The target is a universal stress protein from Micromonosporaceae, possibly just one domain of it: MVVHVGFDRADTDVRAAEHWFVELLGDQLDRVVACTHLLRVPSPHVAFSIALPSGVEVDLPPVPDGLAAAADLAREEHLSGQGGRAFAYPGRAALVGELTVAELLSRSAIERVTVMGGAPPKPDTLVHTRDHVRPMWMSGRLTLVTLPHTGGRIAPFEMPEEIPCCSLH

The starting design is a minibinder of 83 residues: MIDIKELIKSIIRKIKEKGKNFFYAKIKVILVNSKDEKKEFYLEFRNNSSEFKQKFERFVEAIEYFKGNTDTVKYARIDEDFY

Structure prediction before any mutation:
Amino acid sequence: MVVHVGFDRADTDVRAAEHWFVELLGDQLDRVVACTHLLRVPSPHVAFSIALPSGVEVDLPPVPDGLAAAADLAREEHLSGQGGRAFAYPGRAALVGELTVAELLSRSAIERVTVMGGAPPKPDTLVHTRDHVRPMWMSGRLTLVTLPHTGGRIAPFEMPEEIPCCSLH
Amino acid sequence: MIDIKELIKSIIRKIKEKGKNFFYAKIKVILVNSKDEKKEFYLEFRNNSSEFKQKFERFVEAIEYFKGNTDTVKYARIDEDFY
Repeated sequence: MVVHVGFDRADTDVRAAEHWFVELLGDQLDRVVACTHLLRVPSPHVAFSIALPSGVEVDLPPVPDGLAAAADLAREEHLSGQGGRAFAYPGRAALVGELTVAELLSRSAIERVTVMGGAPPKPDTLVHTRDHVRPMWMSGRLTLVTLPHTGGRIAPFEMPEEIPCCSLH
Repeated sequence: MIDIKELIKSIIRKIKEKGKNFFYAKIKVILVNSKDEKKEFYLEFRNNSSEFKQKFERFVEAIEYFKGNTDTVKYARIDEDFY
């Protein structure tokens, strides 16, 4: 049995929200499916959802007053497979370097790989992961959207963040 | 007849019109050819993201690739969500 939980603290930066939740989840990252969601109520912001299998618990702070409905919308999007960008999921840590589509699907919770504007990729097509693989729920499936990449490869549409330049830290 | 270059320009215009009044955007283009084949193209980005230019170029390339390998595009729709 899997339990879906929504959470919200009115974040307005998807990557910062993800970083915060990653710290909260700690060693549970490979045991849950955790997502960010873009919502408009009460105003545009980022919310979270988690799918928790039996025996997995996460110690979440209380949802702030006024955000309970938004947290529930995030939960519902995830439960229905209609939305949610997954930043934690089983097998995520193994998706580094280059893998075939078949390897990516067999090693993780990702259910489908699509190529934007093209046909479904062949199982032996190489994915240039950039060590940053963030699938999303689309039509009931956890889906990695990709684009063509050099050398007959494909790469995830979402790119990793740029390394800070010019910073002394 | 759908002009893909004008469609792409309209997307750029919409993004520029929003300026700093959003933190994230999700744009979907739906194209239908003369044989009623439908293809969807996604562009998602953070406002002022350093990755925007590369994402946008790749998004345009995907659309142009479909156009170059299909019959006349008879219908286009842009669904945009700014947050």

The site on the target combines strands and loops. Nonpolar side chains include L38, L39, P44 and V46 in one stretch, and M116, M136, M138, V145, L147 and F157 further along the chain. Polar groups come from T12, D13, R15 and R40, and from the backbone of G117 and G118. The binder meets this surface mainly with three strands and its second helix.

Every complex described here is a computer model, and every binding outcome is a prediction drawn from such models, with nothing measured. Each candidate is made from the best design so far, the incumbent, and compared with it.

What happens with Y24→L, on the binder's first strand, where the tyrosine rests against the target's V14 and L38? Predicted binding is much weaker, and the starting design remains the incumbent. The candidate has no reliable placement on the target, so its contacts cannot be read. Leucine keeps the nonpolar character but lacks the flat ring and the hydroxyl, either of which may be needed here.

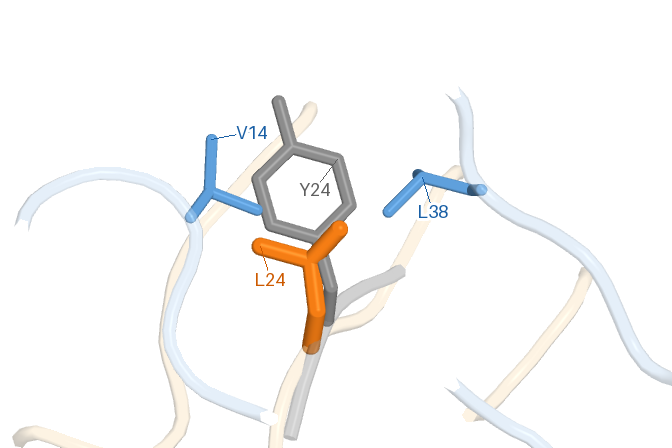
Y24→L beside the target's V14 and L38, with the old side chain in gray, the new one in orange and target residues in blue. Here and below, any dashes link polar atoms that lie close in one sampled model; a bond that most other predictions lack is treated as absent in the text.

How does R46→Q fare on the second strand, where the arginine forms a salt bridge with the target's E161 but also lies near its positively charged R15? The predicted effect is large and positive, and this candidate becomes the incumbent. The glutamine hydrogen-bonds to the backbone of target residues T12 and V14 and lies against D13 and V14. Relief from charge repulsion, together with an amide suited to bonding with backbone, probably outweighs the lost salt bridge.

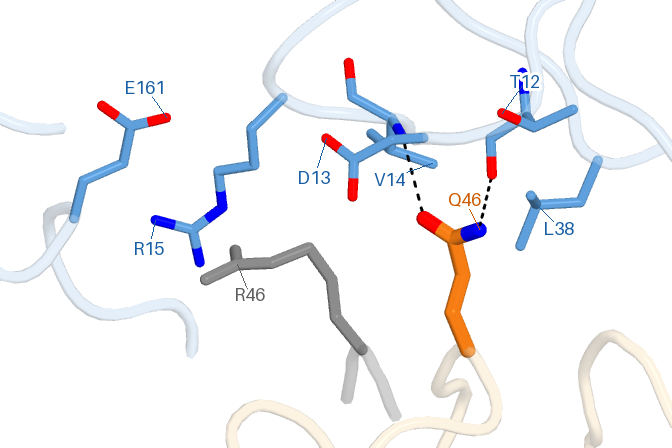
R46→Q with target residues T12, D13, V14, R15 and E161.

What about L43→M together with R58→T? The binder's L43 touches the target's F157. Its R58, on the second helix, lies along L147, F157 and M159 and bonds to the backbone of P156 and F157, though it is close to the like charge of R130. Predicted binding falls sharply, and neither substitution is kept. The methionine still reaches F157, but the threonine retains only L147. Threonine is short and a poor helix former, which may matter, although the two changes cannot be separated.

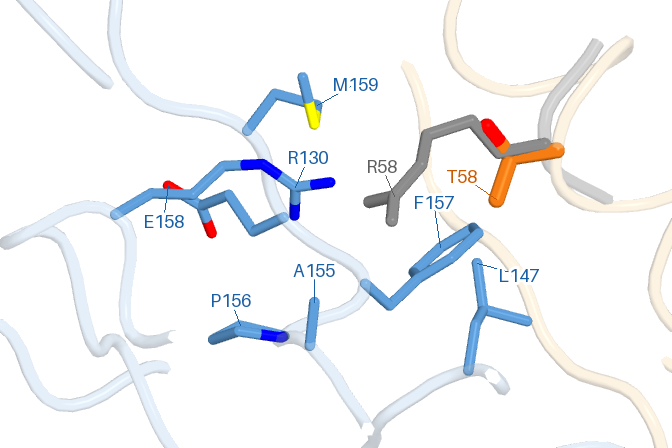
R58→T with the target's R130, L147, P156, F157 and M159.

What follows from F23→V, on the first strand, where the ring covers the target's T12, P44 and H45? The predicted effect is negative, so the incumbent stands. Valine touches only P44. It generally suits a strand, but seems too short to span this patch.

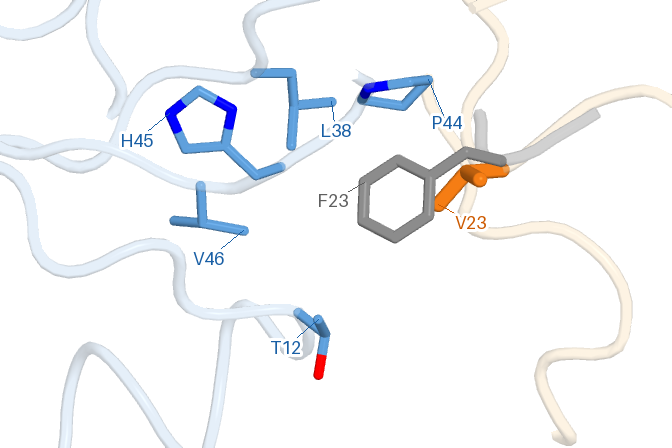
F23→V with target residues T12, P44 and H45.

And what of F23→L, replacing that same ring against the target's T12, P44 and H45? Here predicted binding is far weaker, and phenylalanine stays. Leucine reaches T12 and P44, while the neighboring binder residue Y24 shifts from the target's P44 toward V14. Leucine touches more than valine did yet fares worse, so reach alone cannot explain the result. Its branched shape may unsettle the packing nearby.

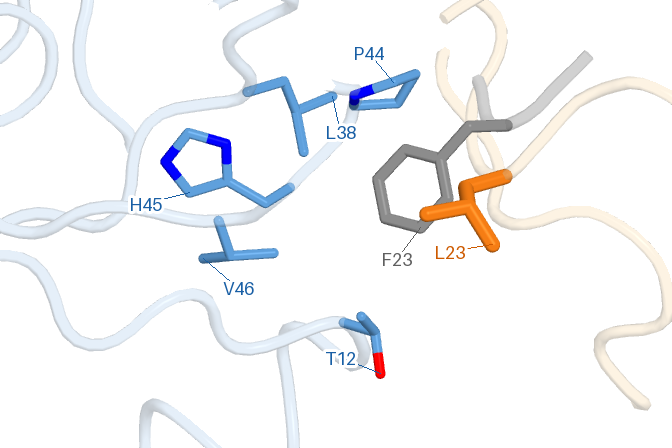
F23→L with the target's T12, P44 and H45.

How do F45→L, R58→L, Y65→R and Y83→F work in combination? In the incumbent, F45 has no lasting contact with the target, R58 runs along L147, F157 and M159 near R130, Y65 touches P148, and the terminal Y83 touches R40 and P44. Predicted binding is stronger, and all four are carried forward.

The binder's F83 now adds the target's L38 and L39 to its contacts, and L58 sits on L147 with no charge to oppose R130. Its L45 only grazes L38, and R65 finds no regular partner. Better nonpolar packing is a plausible cause, but this comparison cannot assign the credit. It does show that a design can advance without the backbone bonds of R58.

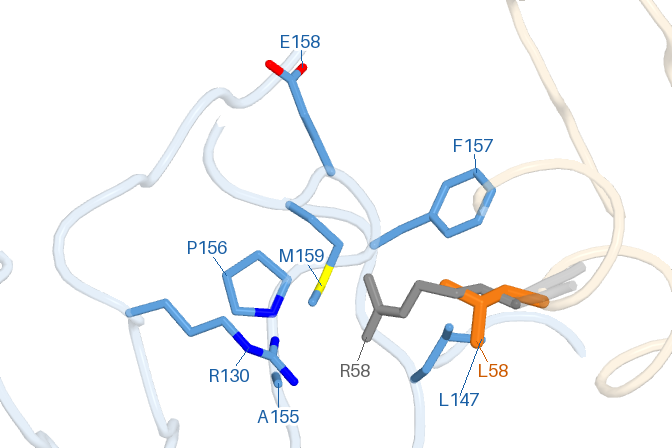
R58→L with target residues R130, L147, F157 and M159.

Does D81→E matter, on the third strand, where the aspartate makes a salt bridge with the target's R40? The predicted effect is strongly negative, and aspartate is retained. Glutamate makes the same salt bridge, but the binder's Y24 loses its hydrogen bond to the target's T12 backbone and its packing against P44 and H45, while F23 moves onto T12, L38 and H45. Perhaps accommodating the longer side chain displaces the first strand. Keeping a charge does not guarantee keeping the geometry.

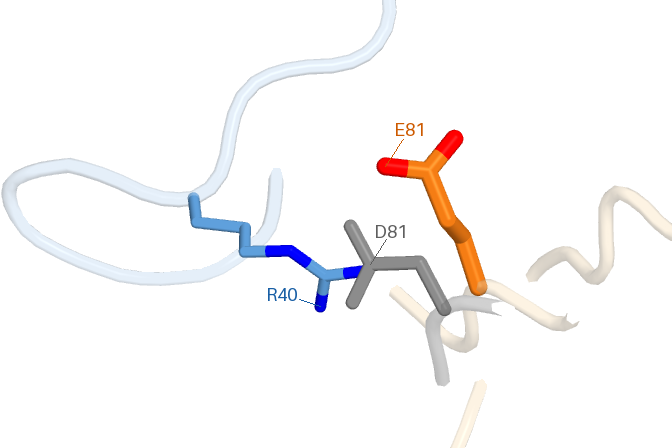
D81→E with the target's R40.

What comes of F41→I, E51→A, L58→W and F83→W? The binder's F41 lies on the target's M116 and G117, E51 pairs with R15, L58 touches L147, and F83 contacts L38, L39, R40 and P44. Predicted binding is much weaker, and the set is discarded.

The binder shifts on the target. Its I41 scarcely reaches M116, A51 touches M159 in place of the salt bridge, W58 extends to P148, and W83 gives up L39. The binder's Y24 again lets go of T12, P44 and H45. Lost anchors and added bulk could both contribute.

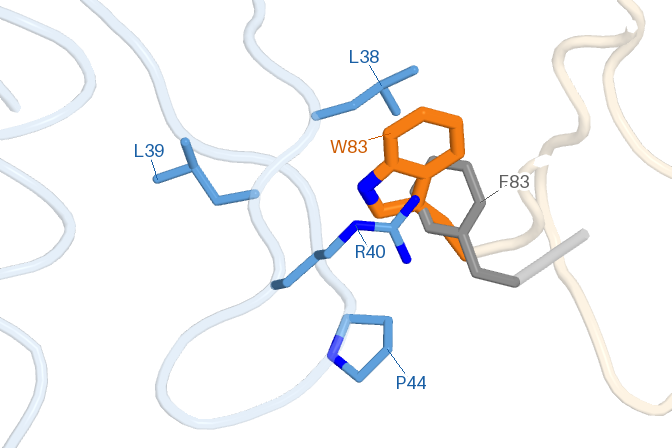
F83→W with target residues L38, L39, R40 and P44, the old binder laid onto the new pose.

Where does E40→R with A62→F lead? The binder's E40 only brushes the target's M116 and G117, while its A62, on the second helix, sits against M116. The predicted effect is heavily negative, leaving the incumbent in place. No dependable binding arrangement emerges. A large ring might crowd M116 where a methyl group fitted, and the charge reversal could also do harm.

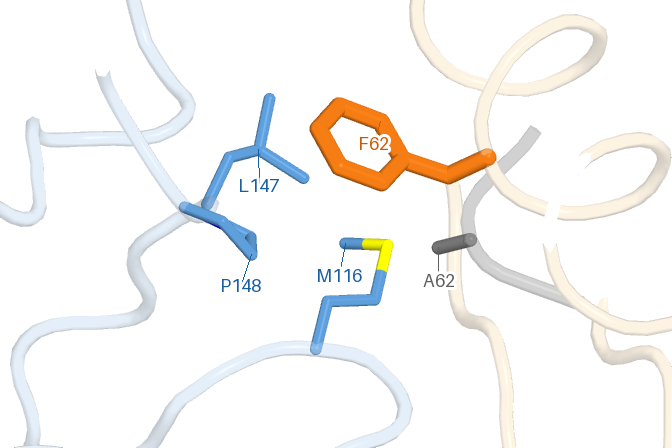
A62→F with the target's M116, L147 and P148.

What if Q46→K is paired with F82→W? The glutamine hydrogen-bonds to the target's D13 and the backbone of V14, whereas the phenylalanine makes only glancing contact with its R40. Predicted binding drops steeply, with no trustworthy position for the binder, and both are rejected. Lysine removes the amide and restores a positive charge near the target's R15. That would agree with the earlier gain from replacing arginine, though the tryptophan may share the blame.

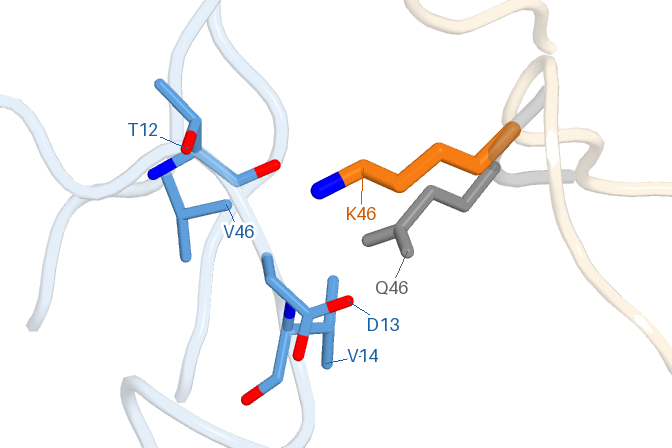
Q46→K with target residues T12, D13 and V14, the variant laid onto the earlier design's pose.

How about L43→H and K55→L, at two binder positions that both touch the target's F157? A large negative effect is predicted, and the incumbent is unchanged. The model cannot settle on a complex. Histidine brings polarity to a nonpolar contact, and leucine cannot match the long, flexible chain of lysine, so either might disturb the fit around F157.

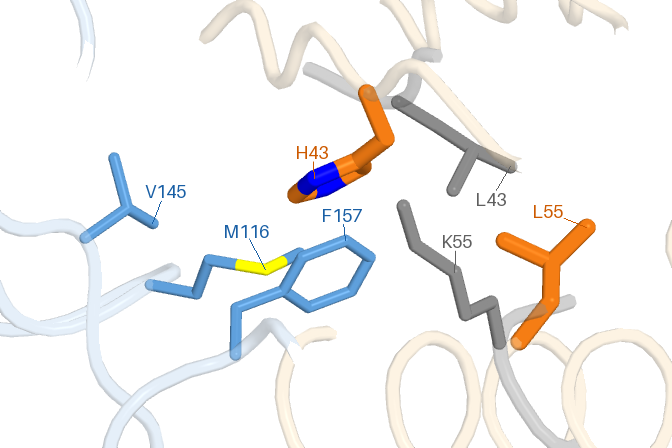
L43→H and K55→L with the target's M116, V145 and F157.

What does F83→Y do on its own, adding a hydroxyl to the ring that contacts the target's L38, L39, R40 and P44? Predicted binding becomes far weaker, so phenylalanine remains. The tyrosine keeps R40 and P44 but leaves both leucines, and the binder's Y24 loses T12, P44 and H45. The hydroxyl is probably awkward to accommodate in this arrangement. Because this reverses one member of the earlier group of four, it suggests that Y83→F contributed to that gain.

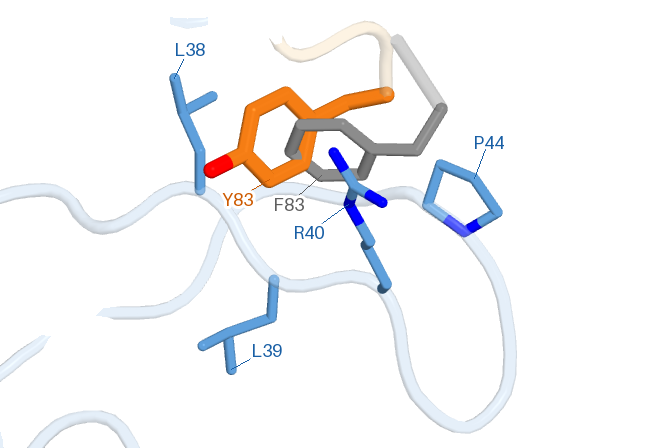
F83→Y with target residues L38, L39, R40 and P44.

What happens when F83→Y comes with E51→K, L58→F and A62→L? Beforehand, F83 has those same partners, E51 pairs with the target's R15, L58 touches L147, and A62 touches M116. The predicted effect is negative, and none is carried forward.

The binder's K51 trades the salt bridge for contact with the target's E161, and F58 and L62 both extend to P148. Its Y83 now touches the leucines but misses P44, and Y24 is dislodged as before. The loss is smaller than with F83→Y alone, so the added packing may partly compensate.

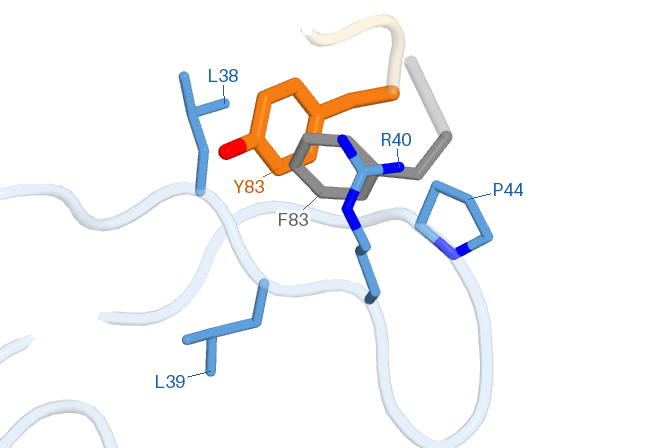
F83→Y in this combination, with the target's L38, L39, R40 and P44.

How does the design respond to F23→L, Y42→R, K55→Y and F83→H? In the incumbent, F23 touches the target's P44, Y42 touches M136, K55 touches F157, and F83 spans L38, L39, R40 and P44. Predicted binding is far weaker, and all four are dropped. The candidate finds no convincing pose. F23→L was already unfavorable alone, and arginine and histidine bring polar groups to largely nonpolar patches, so there are several possible causes.

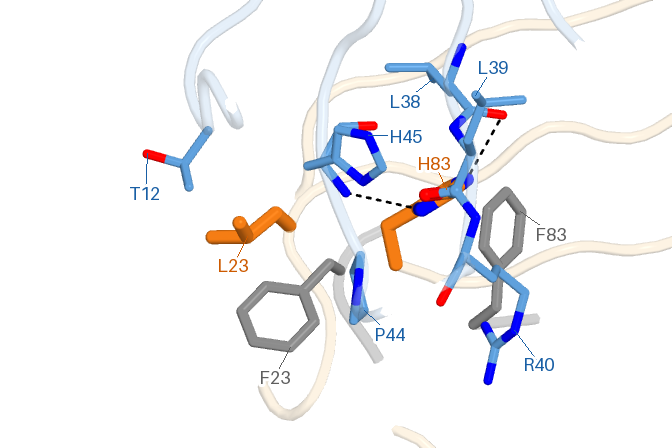
F83→H and F23→L with target residues T12, L38, L39, R40, P44 and H45.

What about F23→M and Y42→P, where the old rings rest on the target's P44 and M136 respectively? Predicted binding strengthens, making this the incumbent. The methionine touches T12 and P44, the proline nestles against M138 and V145, and the binder's K26 gains a salt bridge to the target's E77.

Proline often disrupts strands, but here its compact ring may suit the nonpolar surface. Methionine has the same partners that leucine had at position 23, so any advantage might lie in its flexible, unbranched shape. Neither substitution is tested alone.

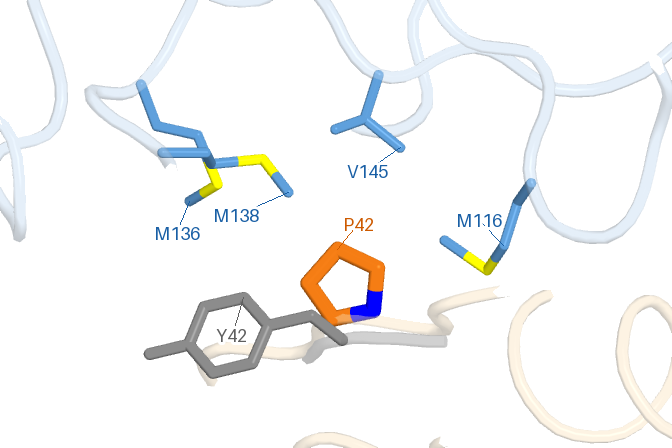
Y42→P with the target's M116, M136, M138 and V145.

What is the result of E40→Y with F41→L? The binder's E40 skims the target's M116, G117 and M138, and its F41 presses against M116 and G117. The predicted effect is negative by a wide margin, so the incumbent holds. No reliable complex forms in the model. Both candidates that remove the F41 ring do poorly, hinting that its flat face matters, though each carries other substitutions.

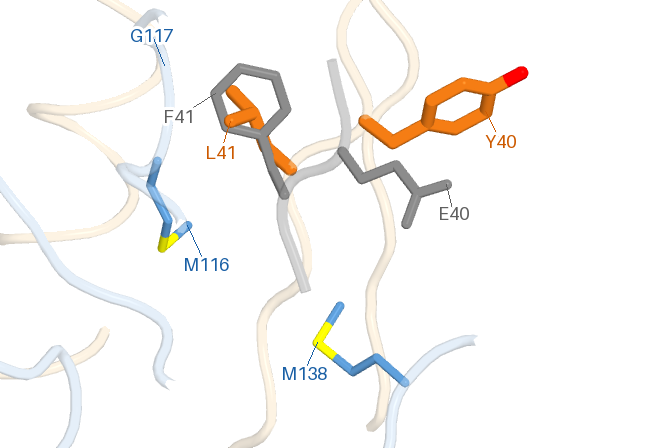
F41→L and E40→Y with target residues M116, G117 and M138.

And K39→Q, on the second strand, where the lysine hydrogen-bonds to the backbone of the target's G118? The predicted effect is positive, and the glutamine is kept. It bonds to the backbone of both G117 and G118. The binder's R65 also gains bonds to the M116 and G117 backbone, and P42 adds M136, although F41 leaves G117. An amide can both donate and accept hydrogen bonds, which probably suits a glycine loop with its exposed backbone.

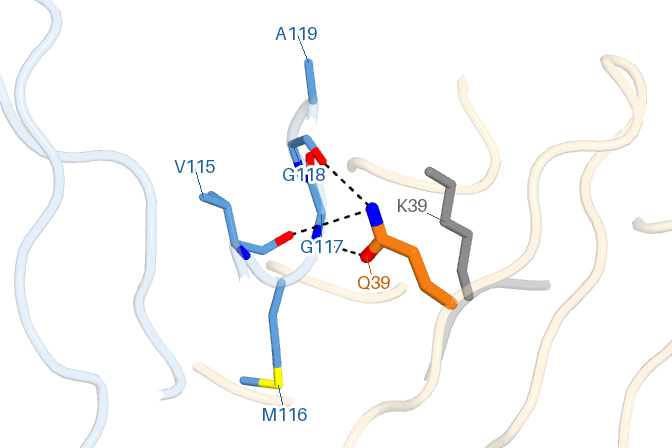
K39→Q with the target's M116, G117 and G118.

That candidate is the best design overall: MIDIKELIKSIIRKIKEKGKNFMYAKIKVILVNSKDEKQEFPLELQNNSSEFKQKFELFVEAIERFKGNTDTVKYARIDEDFF

It carries F23→M, K39→Q, Y42→P, F45→L, R46→Q, R58→L, Y65→R and Y83→F. Its predicted binding is much stronger than that of the starting design, and its interface is modeled with confidence.

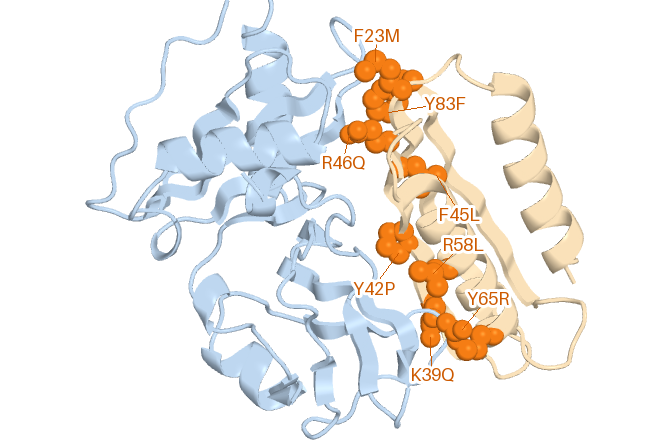
The whole final complex, with the target in pale blue, the binder in pale orange and the side chains that differ from the start as orange spheres.

What, then, does this target want from a binder? Around its L38 and P44, the predictions favor tyrosine at binder position 24 and phenylalanine at 83, with aspartate at 81 to pair with the target's R40. Where the target offers loop backbone, near D13 and V14 and at G117 and G118, they favor neutral glutamines at binder positions 46 and 39. These preferences have the clearest support, since each rests on a single substitution.

Evidence from combinations favors nonpolar binder residues of fitting shape: M23 against the target's P44, F41 and A62 against M116, P42 against M136, M138 and V145, L43 against F157, and L58 against L147. In the best model, the binder's K55 also lies against F157, its E51 and K26 pair with the target's R15 and E77, and its R65 bonds to the glycine loop.

The predictions disfavor a positive charge at binder position 46, valine or leucine at 23, a longer acid at 81 and a hydroxyl on the ring at 83. Larger side chains at 58 and 62 appear only in losing combinations. Finally, avoid changes that pull the binder's Y24 away from the target's T12, P44 and H45, a shift that repeatedly accompanies weaker predicted binding.